Side-chain swaps in a minibinder against a Nocardia DUF4254 protein

The surface that the binder covers on the DUF4254 domain-containing protein from Nocardia is mostly helical, a patch of aromatic and aliphatic side chains accompanied by several charged ones. The binder has 65 residues and meets this patch with two helices. All structures and changes in binding described here are computed predictions, and none has been measured.

Target sequence: MTRQHLGPGTSHLPSATELLTAIGGRGAHGPVCCLAFALSQSYRDAGPAAERLRSRRRALIAEINTWSSLYLPAPTTGSRVYERTLGELIDGIAARAARAFHLLMYDDPAGVPMHTAWTRLAELSIAYGDLVRDIDSGRCCLPRVERRPFAGVGSSPTERQVL

Starting binder sequence: MSKKKEAIEELRDLFFDVLQEIIEELQNIRSSDGSSKEAIKEQLEKFQGEKFEEFKKFKDKLKEV

In silico complex, binder last:
């Protein structure tokens, strides 16, 4: 019975530190961090099927967005709506971390491509930390992801064929 | 785990340690004076320059493994 209910506007989102720890493979606690870790692993895999990796990432992004819809507080009057979903933001951070580490390994660590990739990763990580703070204070909310369930006969496989 | 794979993971750990250190420093700077975007970029470039020599040392060590 140690779960804590914090007041209105409080977020259960991982901190930027916790998120980056998970993405780096150094420990993941809680559902969002575990999903972030799975995203990071999808970028490390040299798997044979690029479409399967993209489909897996889409599913992970959707799970993060479902979590945010279920557990984050409803927006208050005057809240700004952030332009990206939580899943999109976390996926972007995982992708940029994989890109920057790849450049560190295979390019000049002091070169412009590495500097650019590192800077973008830092900017997104800071933006995530700011978003958590703004959600906690009620200044910001995340866009709702409306994935309409199938509406009867309108449901069909979206893949028509591969030519 | 081979010594090469272990060294790669050590480099990854250093990478994320440095990233988190930079983020903390930039957030402290922003909190203290409400700095402009340009001041944040300047501090980031300075900090990155200092840390990227450390990355080069690890990368060179990796080639020896």
């Amino acid at each position: 019975m140690t779960r804590q209910h914090l007041g209105p506007g409080t977020s259960h989102l991982p901190s930027a530190t916790e998120l980056l720890t998970a993405i780096g493979g150094r420990g993941a606690h809680g559902p969002v961090c575990c999903l972030a870790f799975a995203l990071s692993q999808s970028y490390r895999d040299a798997g044979p099927a690029a479409e399967r990796l993209r489909s897996r990432r889409r599913a992970l992004i959707a799970e993060i967005n479902t979590w945010s819809s279920l557990y984050l507080p409803a927006p208050t009057t005057g809240s700004r709506v952030y332009e990206r979903t939580l899943g999109e933001l976390i996926d972007g951070i995982a992708a940029r971390a994989a890109r920057a580490f790849h450049l560190l390994m295979y390019d000049d660590p002091a070169g412009v491509p590495m500097h650019t990739a590192w800077t973008r990763l830092a900017e997104l990580s800071i933006a995530y930390g700011d978003l958590v703070r703004d959600i906690d204070s009620g200044r910001c909310c995340l866009p709702r992801v409306e994935r309409r369930p199938f509406a009867g006969v309108g449901s069909s496989p979206t893949e028509r064929q591969v030519l | 785990m081979s010594k090469k794979k272990e060294a790669i993971e050590e480099l990854r750990d250093l990478f994320f340690d440095v990233l988190q250190e930079i983020i903390e420093e930039l957030q402290n700077i922003r909190s203290s004076d409400g700095s402009s975007k340009e001041a944040i970029k300047e501090q980031l470039e300075k900090f990155q320059g200092e840390k990227f020599e450390e990355f080069k040392k690890f990368k060179d060590k990796l080639k020896e493994v």

Each mutant is made from, and compared with, the parent sequence, meaning the best design up to that point. Swaps always refer to binder residues.

1. F15V and Q20L both fall in helix 1. F15 sits against target A100, F101, L104, W118 and L121, while Q20 touches target L20 and hydrogen-bonds to R26 and the T17 backbone. Predicted binding is greatly reduced. The mutant cannot be placed reliably on the target, so its contacts are unknown. Losing a well-surrounded ring is a plausible cause, though leucine also cannot make the glutamine's hydrogen bonds.

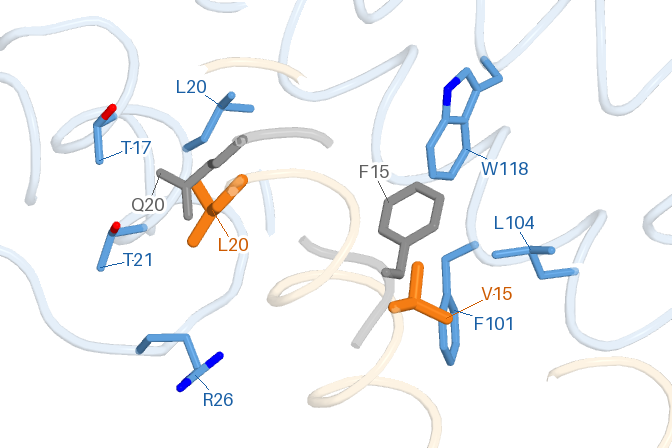
F15V and Q20L near target T17, L20, R26, F101, L104 and W118, with old side chains gray, new ones orange and target residues blue. The close-ups each come from a single predicted structure, whose polar contacts are dashed; a bond that most other predictions lack is treated as absent in the text.

2. V18A and L19A shorten neighbors in helix 1. Both touch target W118, and L19 also reaches target L20 and L121. Predicted binding is essentially unchanged, and the parent sequence stays. A18 still meets W118, A19 only grazes W118 and L121, and binder F47 now contacts W118, which may offset some lost packing.

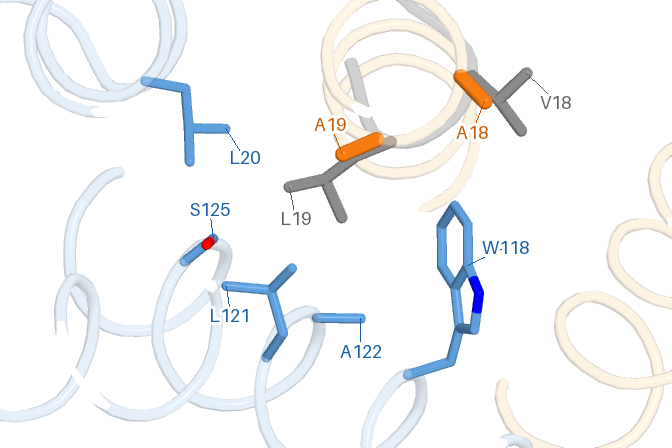
V18A and L19A beside target L20, W118 and L121.

3. F16I and L26F exchange hydrophobic shapes in helix 1, where F16 rests on target I23, G24 and A97, and L26 on target I126. The modelled interaction gets weaker. F26 keeps the I126 contact, but I16 meets target L20 and G24 without reaching I23 or A97. The shorter, branched side chain probably fills this site less well than a ring.

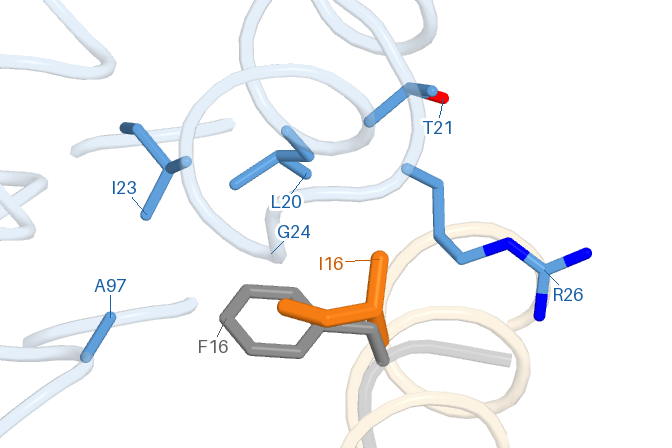
F16I with target L20, I23, G24 and A97.

4. D13G and L26V replace an aspartate joined to target R26 by a backbone hydrogen bond and the leucine lying on target I126. The predicted effect is negative. G13 hardly reaches R26, while V26 still touches I126. Besides the lost bond, the modest helix propensity of valine and the poor one of glycine may count against helix 1.

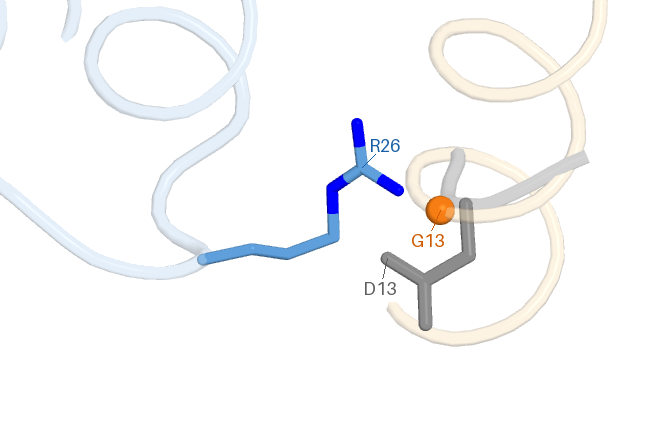
D13G next to target R26.

5. R12I and F55I alter one residue in each helix. R12 contacts target F101 and the similarly charged R44, and F55 contacts target L104 and W118. This pair is expected to reduce affinity sharply. I12 retains only F101 and I55 only L104, while binder I8 loses target F101 and M105, and binder L11 loses F101. Any relief of charge repulsion seems outweighed by the thinner hydrophobic packing.

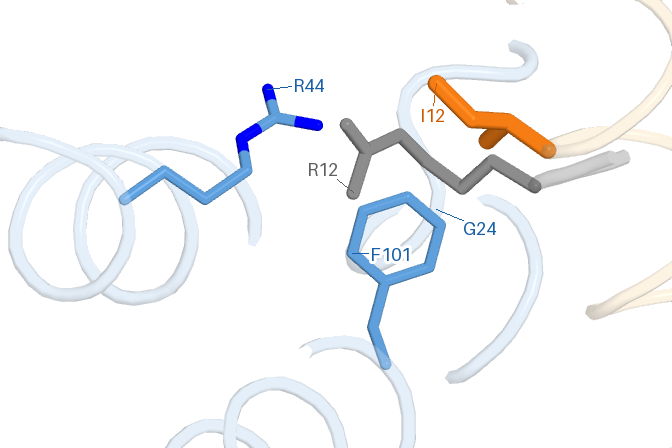
R12I with target G24, R44 and F101.

6. F16G and R30Q remove the ring lying on target I23, G24 and A97, and the arginine that forms a salt bridge with target D130 near R133. The modelled interaction becomes far weaker. No dependable binding arrangement emerges, so the cause is uncertain. Glycine would vacate the ring's site and could loosen helix 1, and glutamine cannot supply the ion pair.

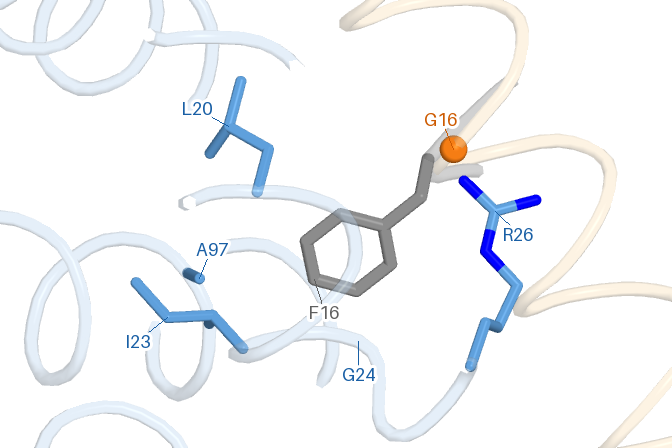
F16G, laid onto the parent sequence's pose, with target L20, I23, G24 and A97.

7. L44K and E45A change helix 2, where L44 touches target T119 and A122, and E45 touches target H115. Predicted binding is reduced. K44 only brushes H115 and T119, and A45 has no lasting contact. The lost packing may be responsible, as may the shift toward positive charge.

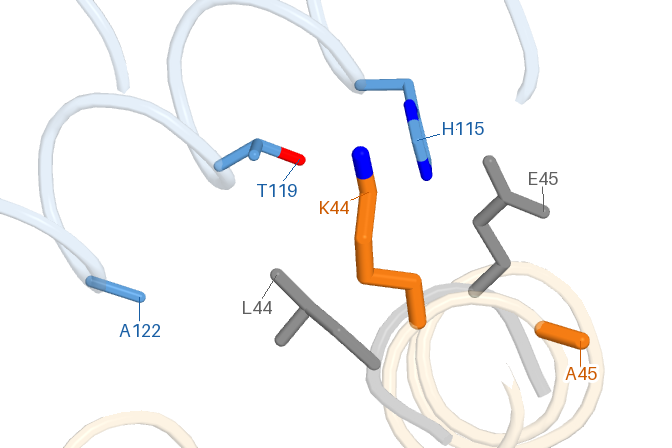
L44K and E45A opposite target H115, T119 and A122.

8. D13N and I22Y act on helix 1, at the aspartate with a backbone hydrogen bond to target R26 and an isoleucine touching target W118. Predicted binding is improved, and both swaps enter the parent sequence. N13 rests against R26, Y22 spans W118 and A122, and binder I23 shifts from target S125 to A122. Broader coverage by the tyrosine ring is a likely contributor, although its effect cannot be separated from that of N13.

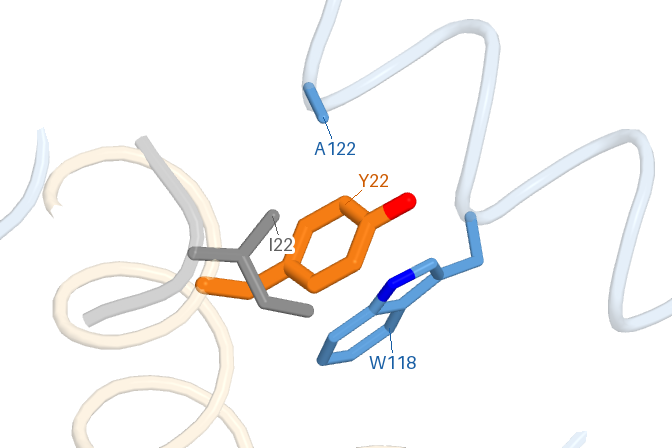
I22Y beside target W118 and A122.

9. F16V and K59M replace the ring on target I23, G24 and A97, and a helix 2 lysine that hydrogen-bonds to the backbone of target L104 and D107 and touches M105 and P109. The pair has a negative predicted effect. V16 makes only glancing contacts, and M59 keeps just M105. An underfilled site at position 16 would fit the earlier mutants, but the lysine's contacts are lost as well.

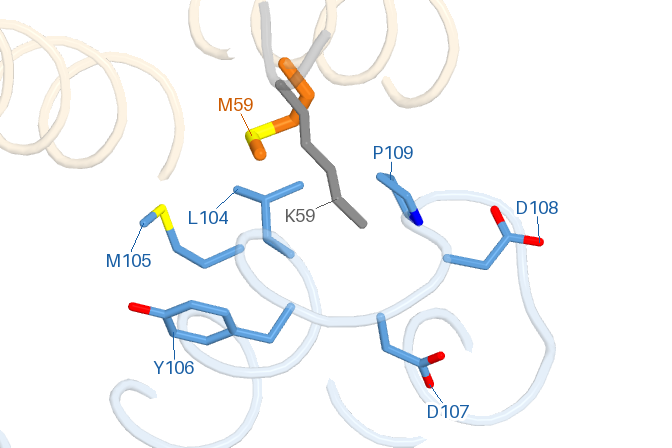
K59M along target residues L104 to P109.

10. L11F and F15E change two helix 1 residues that share target F101 and L104, with F15 also reaching A100, L121 and W118. Predicted binding falls steeply. F11 adds target M105, whereas E15 holds only F101 and L104. The probable cost is a carboxylate in place of a ring among nonpolar groups, where it gives up water without gaining a charged partner.

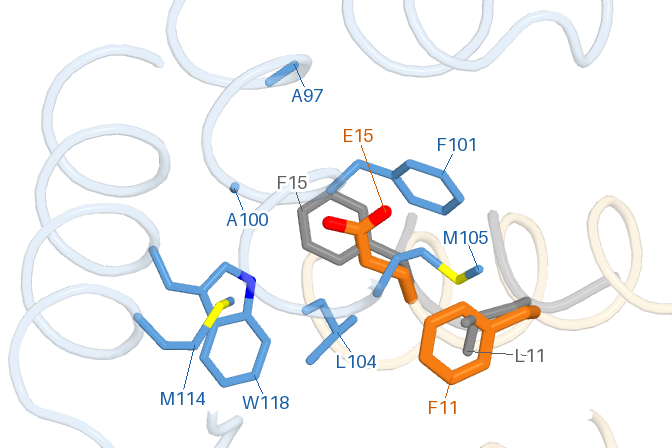
L11F and F15E with target A100, F101, L104, M105 and W118.

11. Q20H and K59Y put rings in place of two hydrogen-bond donors. Q20 bonds to the backbone of target T17 and touches T17 and L20, while K59 bonds to the backbone of target L104 and D107. The swaps are expected to reduce affinity. H20 keeps the packing without the bond, and Y59 touches target M105 and bonds to its backbone, while binder L62 loses M105. The tyrosine may be crowding out that leucine.

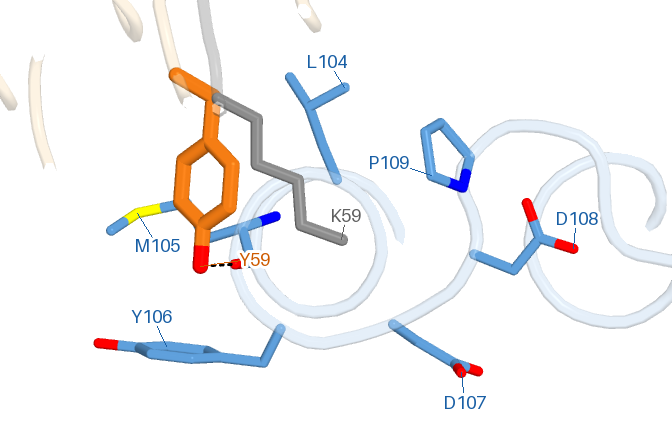
K59Y with target L104, M105, D107 and P109.

12. F16I and D17T alter adjacent helix 1 residues, the ring on target I23, G24 and A97 and the aspartate salt-bridged to target R26. The modelled interaction weakens. I16 again reaches only target L20 and G24, and binder T17 finds no stable partner. Poorer packing and the missing ion pair could both contribute.

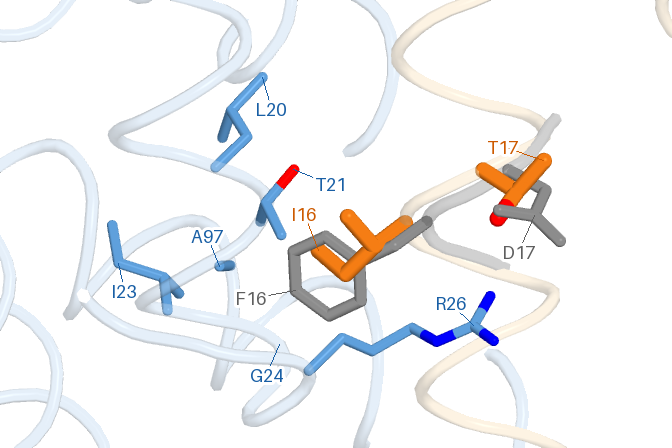
F16I and D17T near target L20, I23, G24, R26 and A97.

13. D17Q and Y22S replace the acidic partner of target R26 and the tyrosine covering target W118 and A122. Reduced binding is predicted. Q17 makes no persistent contact, and S22 scarcely meets W118. This suggests that the charge at 17, the bulk at 22, or both are useful.

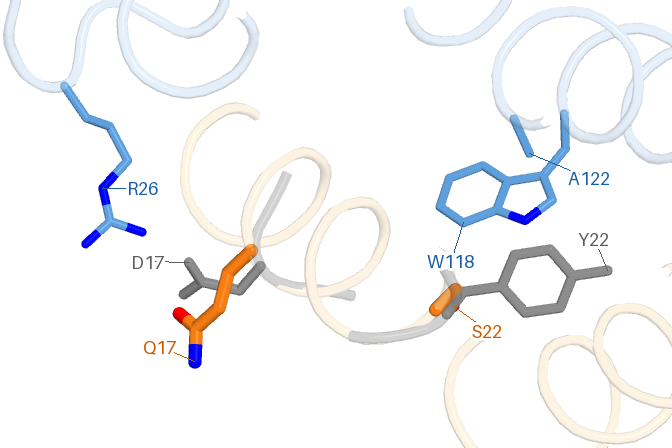
D17Q and Y22S with target R26, W118 and A122.

14. N13F and F16S in effect move a phenylalanine one turn along helix 1. N13 lies against target R26, and F16 against target I23, G24 and A97. The predicted effect is negative. F13 contacts target G25 and R26, while S16 only skims target L20 and T21. A ring at 13 apparently does not make up for one at 16.

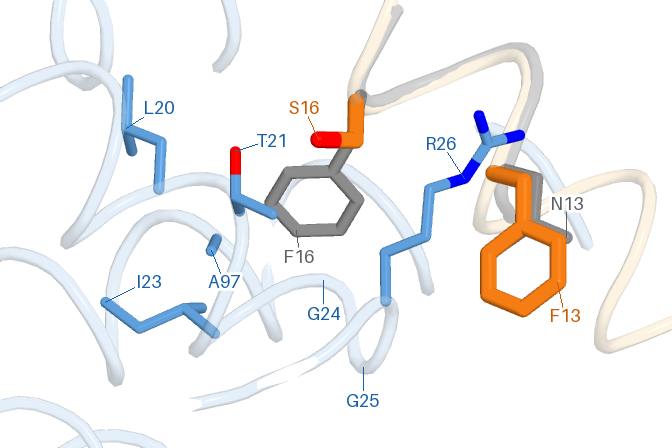
N13F and F16S among target I23, G24, G25, R26 and A97.

15. Q20N and K59I replace the glutamine bonded to the backbone of target T17 and the lysine bonded to the backbone of target L104 and D107. The modelled interaction gets stronger, and both swaps join the parent sequence. N20 touches target T17 and L20 and hydrogen-bonds to T21, I59 lies against L104, and binder N13 gains hydrogen bonds to target R26. The shorter amide and the nonpolar contact may together outweigh the lost backbone bonds and binder F55's lost contact with target W118, but neither swap is tested alone.

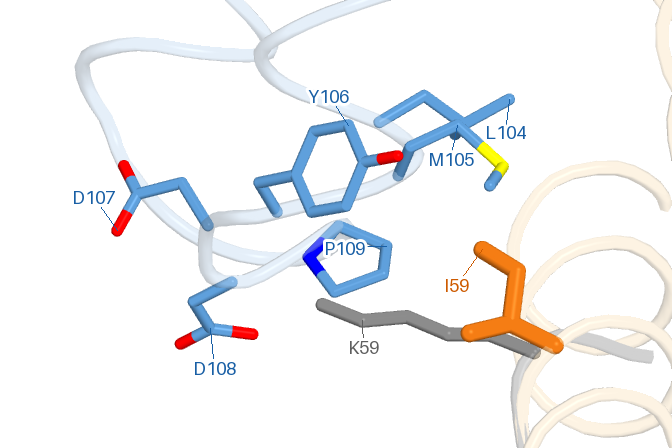
K59I beside target residues L104 to P109.

16. V18A and K51H change a helix 1 valine touching target W118 and a helix 2 lysine with no regular target contact. Predicted binding is reduced. A18 now only grazes W118, and H51 makes no regular contact either. V18A was tolerated alongside L19A in an earlier parent sequence, so the contacts do not settle whether the changed surroundings or K51H accounts for the loss.

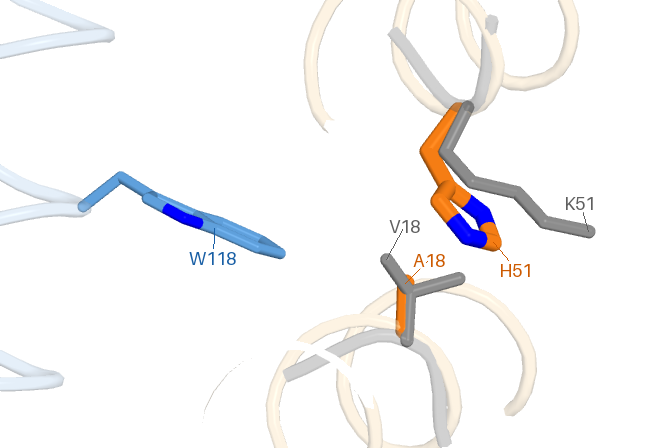
V18A and K51H with target W118.

17. L19F and F55A add a ring to helix 1 and take one from helix 2. L19 contacts target L20, W118, L121 and A122, and F55 contacts target L104. A large reduction in affinity is expected. F19 keeps the leucine's partners and adds S125, but A55 hardly reaches L104, binder N20 loses target L20, and binder Y22 loses target A122. Crowding at 19, a cavity at 55, or both could explain this.

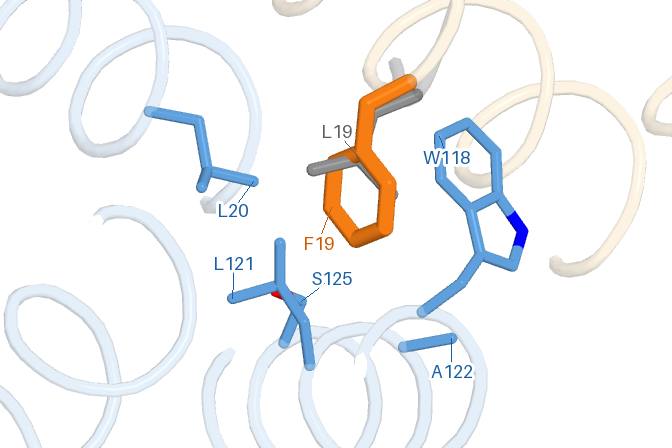
L19F among target L20, W118, L121, A122 and S125.

18. R30Y and Q48K replace the arginine paired with target D130 near R133 and a helix 2 glutamine in light contact with target H115 and W118. Predicted binding stays about level, and neither swap is kept. Y30 rests on target I126, while K48 hydrogen-bonds to H115 and touches H115 and W118. These contacts, with less repulsion from R133, may balance the lost salt bridge.

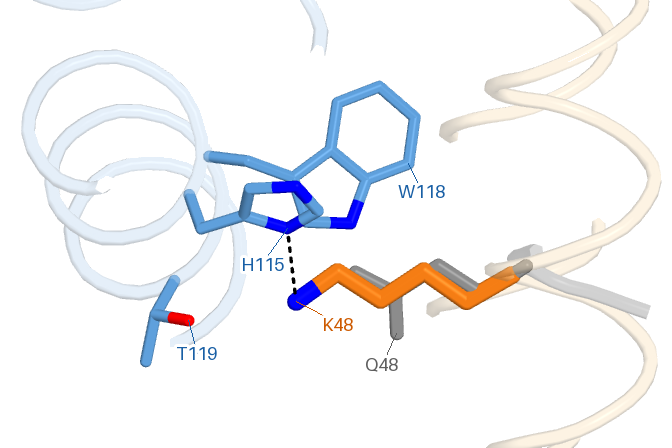
Q48K near target H115, W118 and T119.

The best design carries D13N, Q20N, I22Y and K59I. Its predicted binding is greatly improved over the start, and its interface is modelled with confidence.

Final binder sequence: MSKKKEAIEELRNLFFDVLNEYIEELQNIRSSDGSSKEAIKEQLEKFQGEKFEEFKKFIDKLKEV

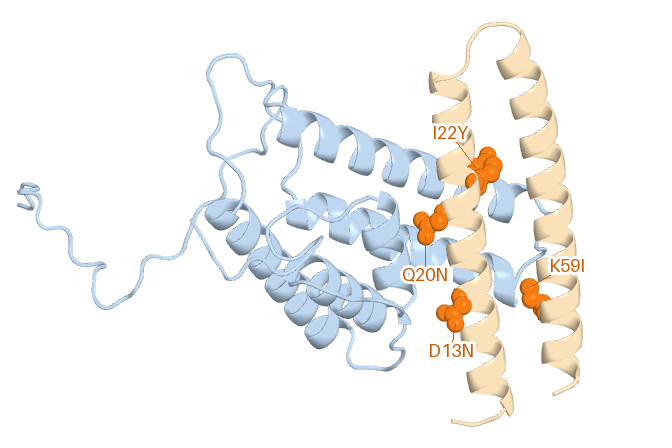
The whole final complex, with the target pale blue, the binder pale orange and the side chains that differ from the start as orange spheres.

The predictions favor a binder that covers target F101, L104, W118 and L121 with well-fitted hydrophobic side chains, although paired swaps make every single-position preference an inference. Binder F15 touches all four, supported by I8, L11, V18, L19 and F55. Binder F16 covers target I23, G24 and A97, and every mutant that replaces this ring has weaker predicted binding. The favored design also has a tyrosine at 22 across target W118 and A122, and an isoleucine at 59 against target L104.

Among the polar positions, the predictions favor short hydrogen-bonding side chains: binder N13 and the acidic D17 for target R26, and binder N20 for target T21. The salt bridge from binder R30 appears replaceable, at least by tyrosine alongside Q48K. The models argue against shrinking the rings at 15, 16, 22 or 55, placing a charge at 15, removing the charge at 17, or putting glycine into helix 1. Extra bulk at 19 and a lysine at 44 also call for caution, since each appears only in a mutant with reduced predicted binding.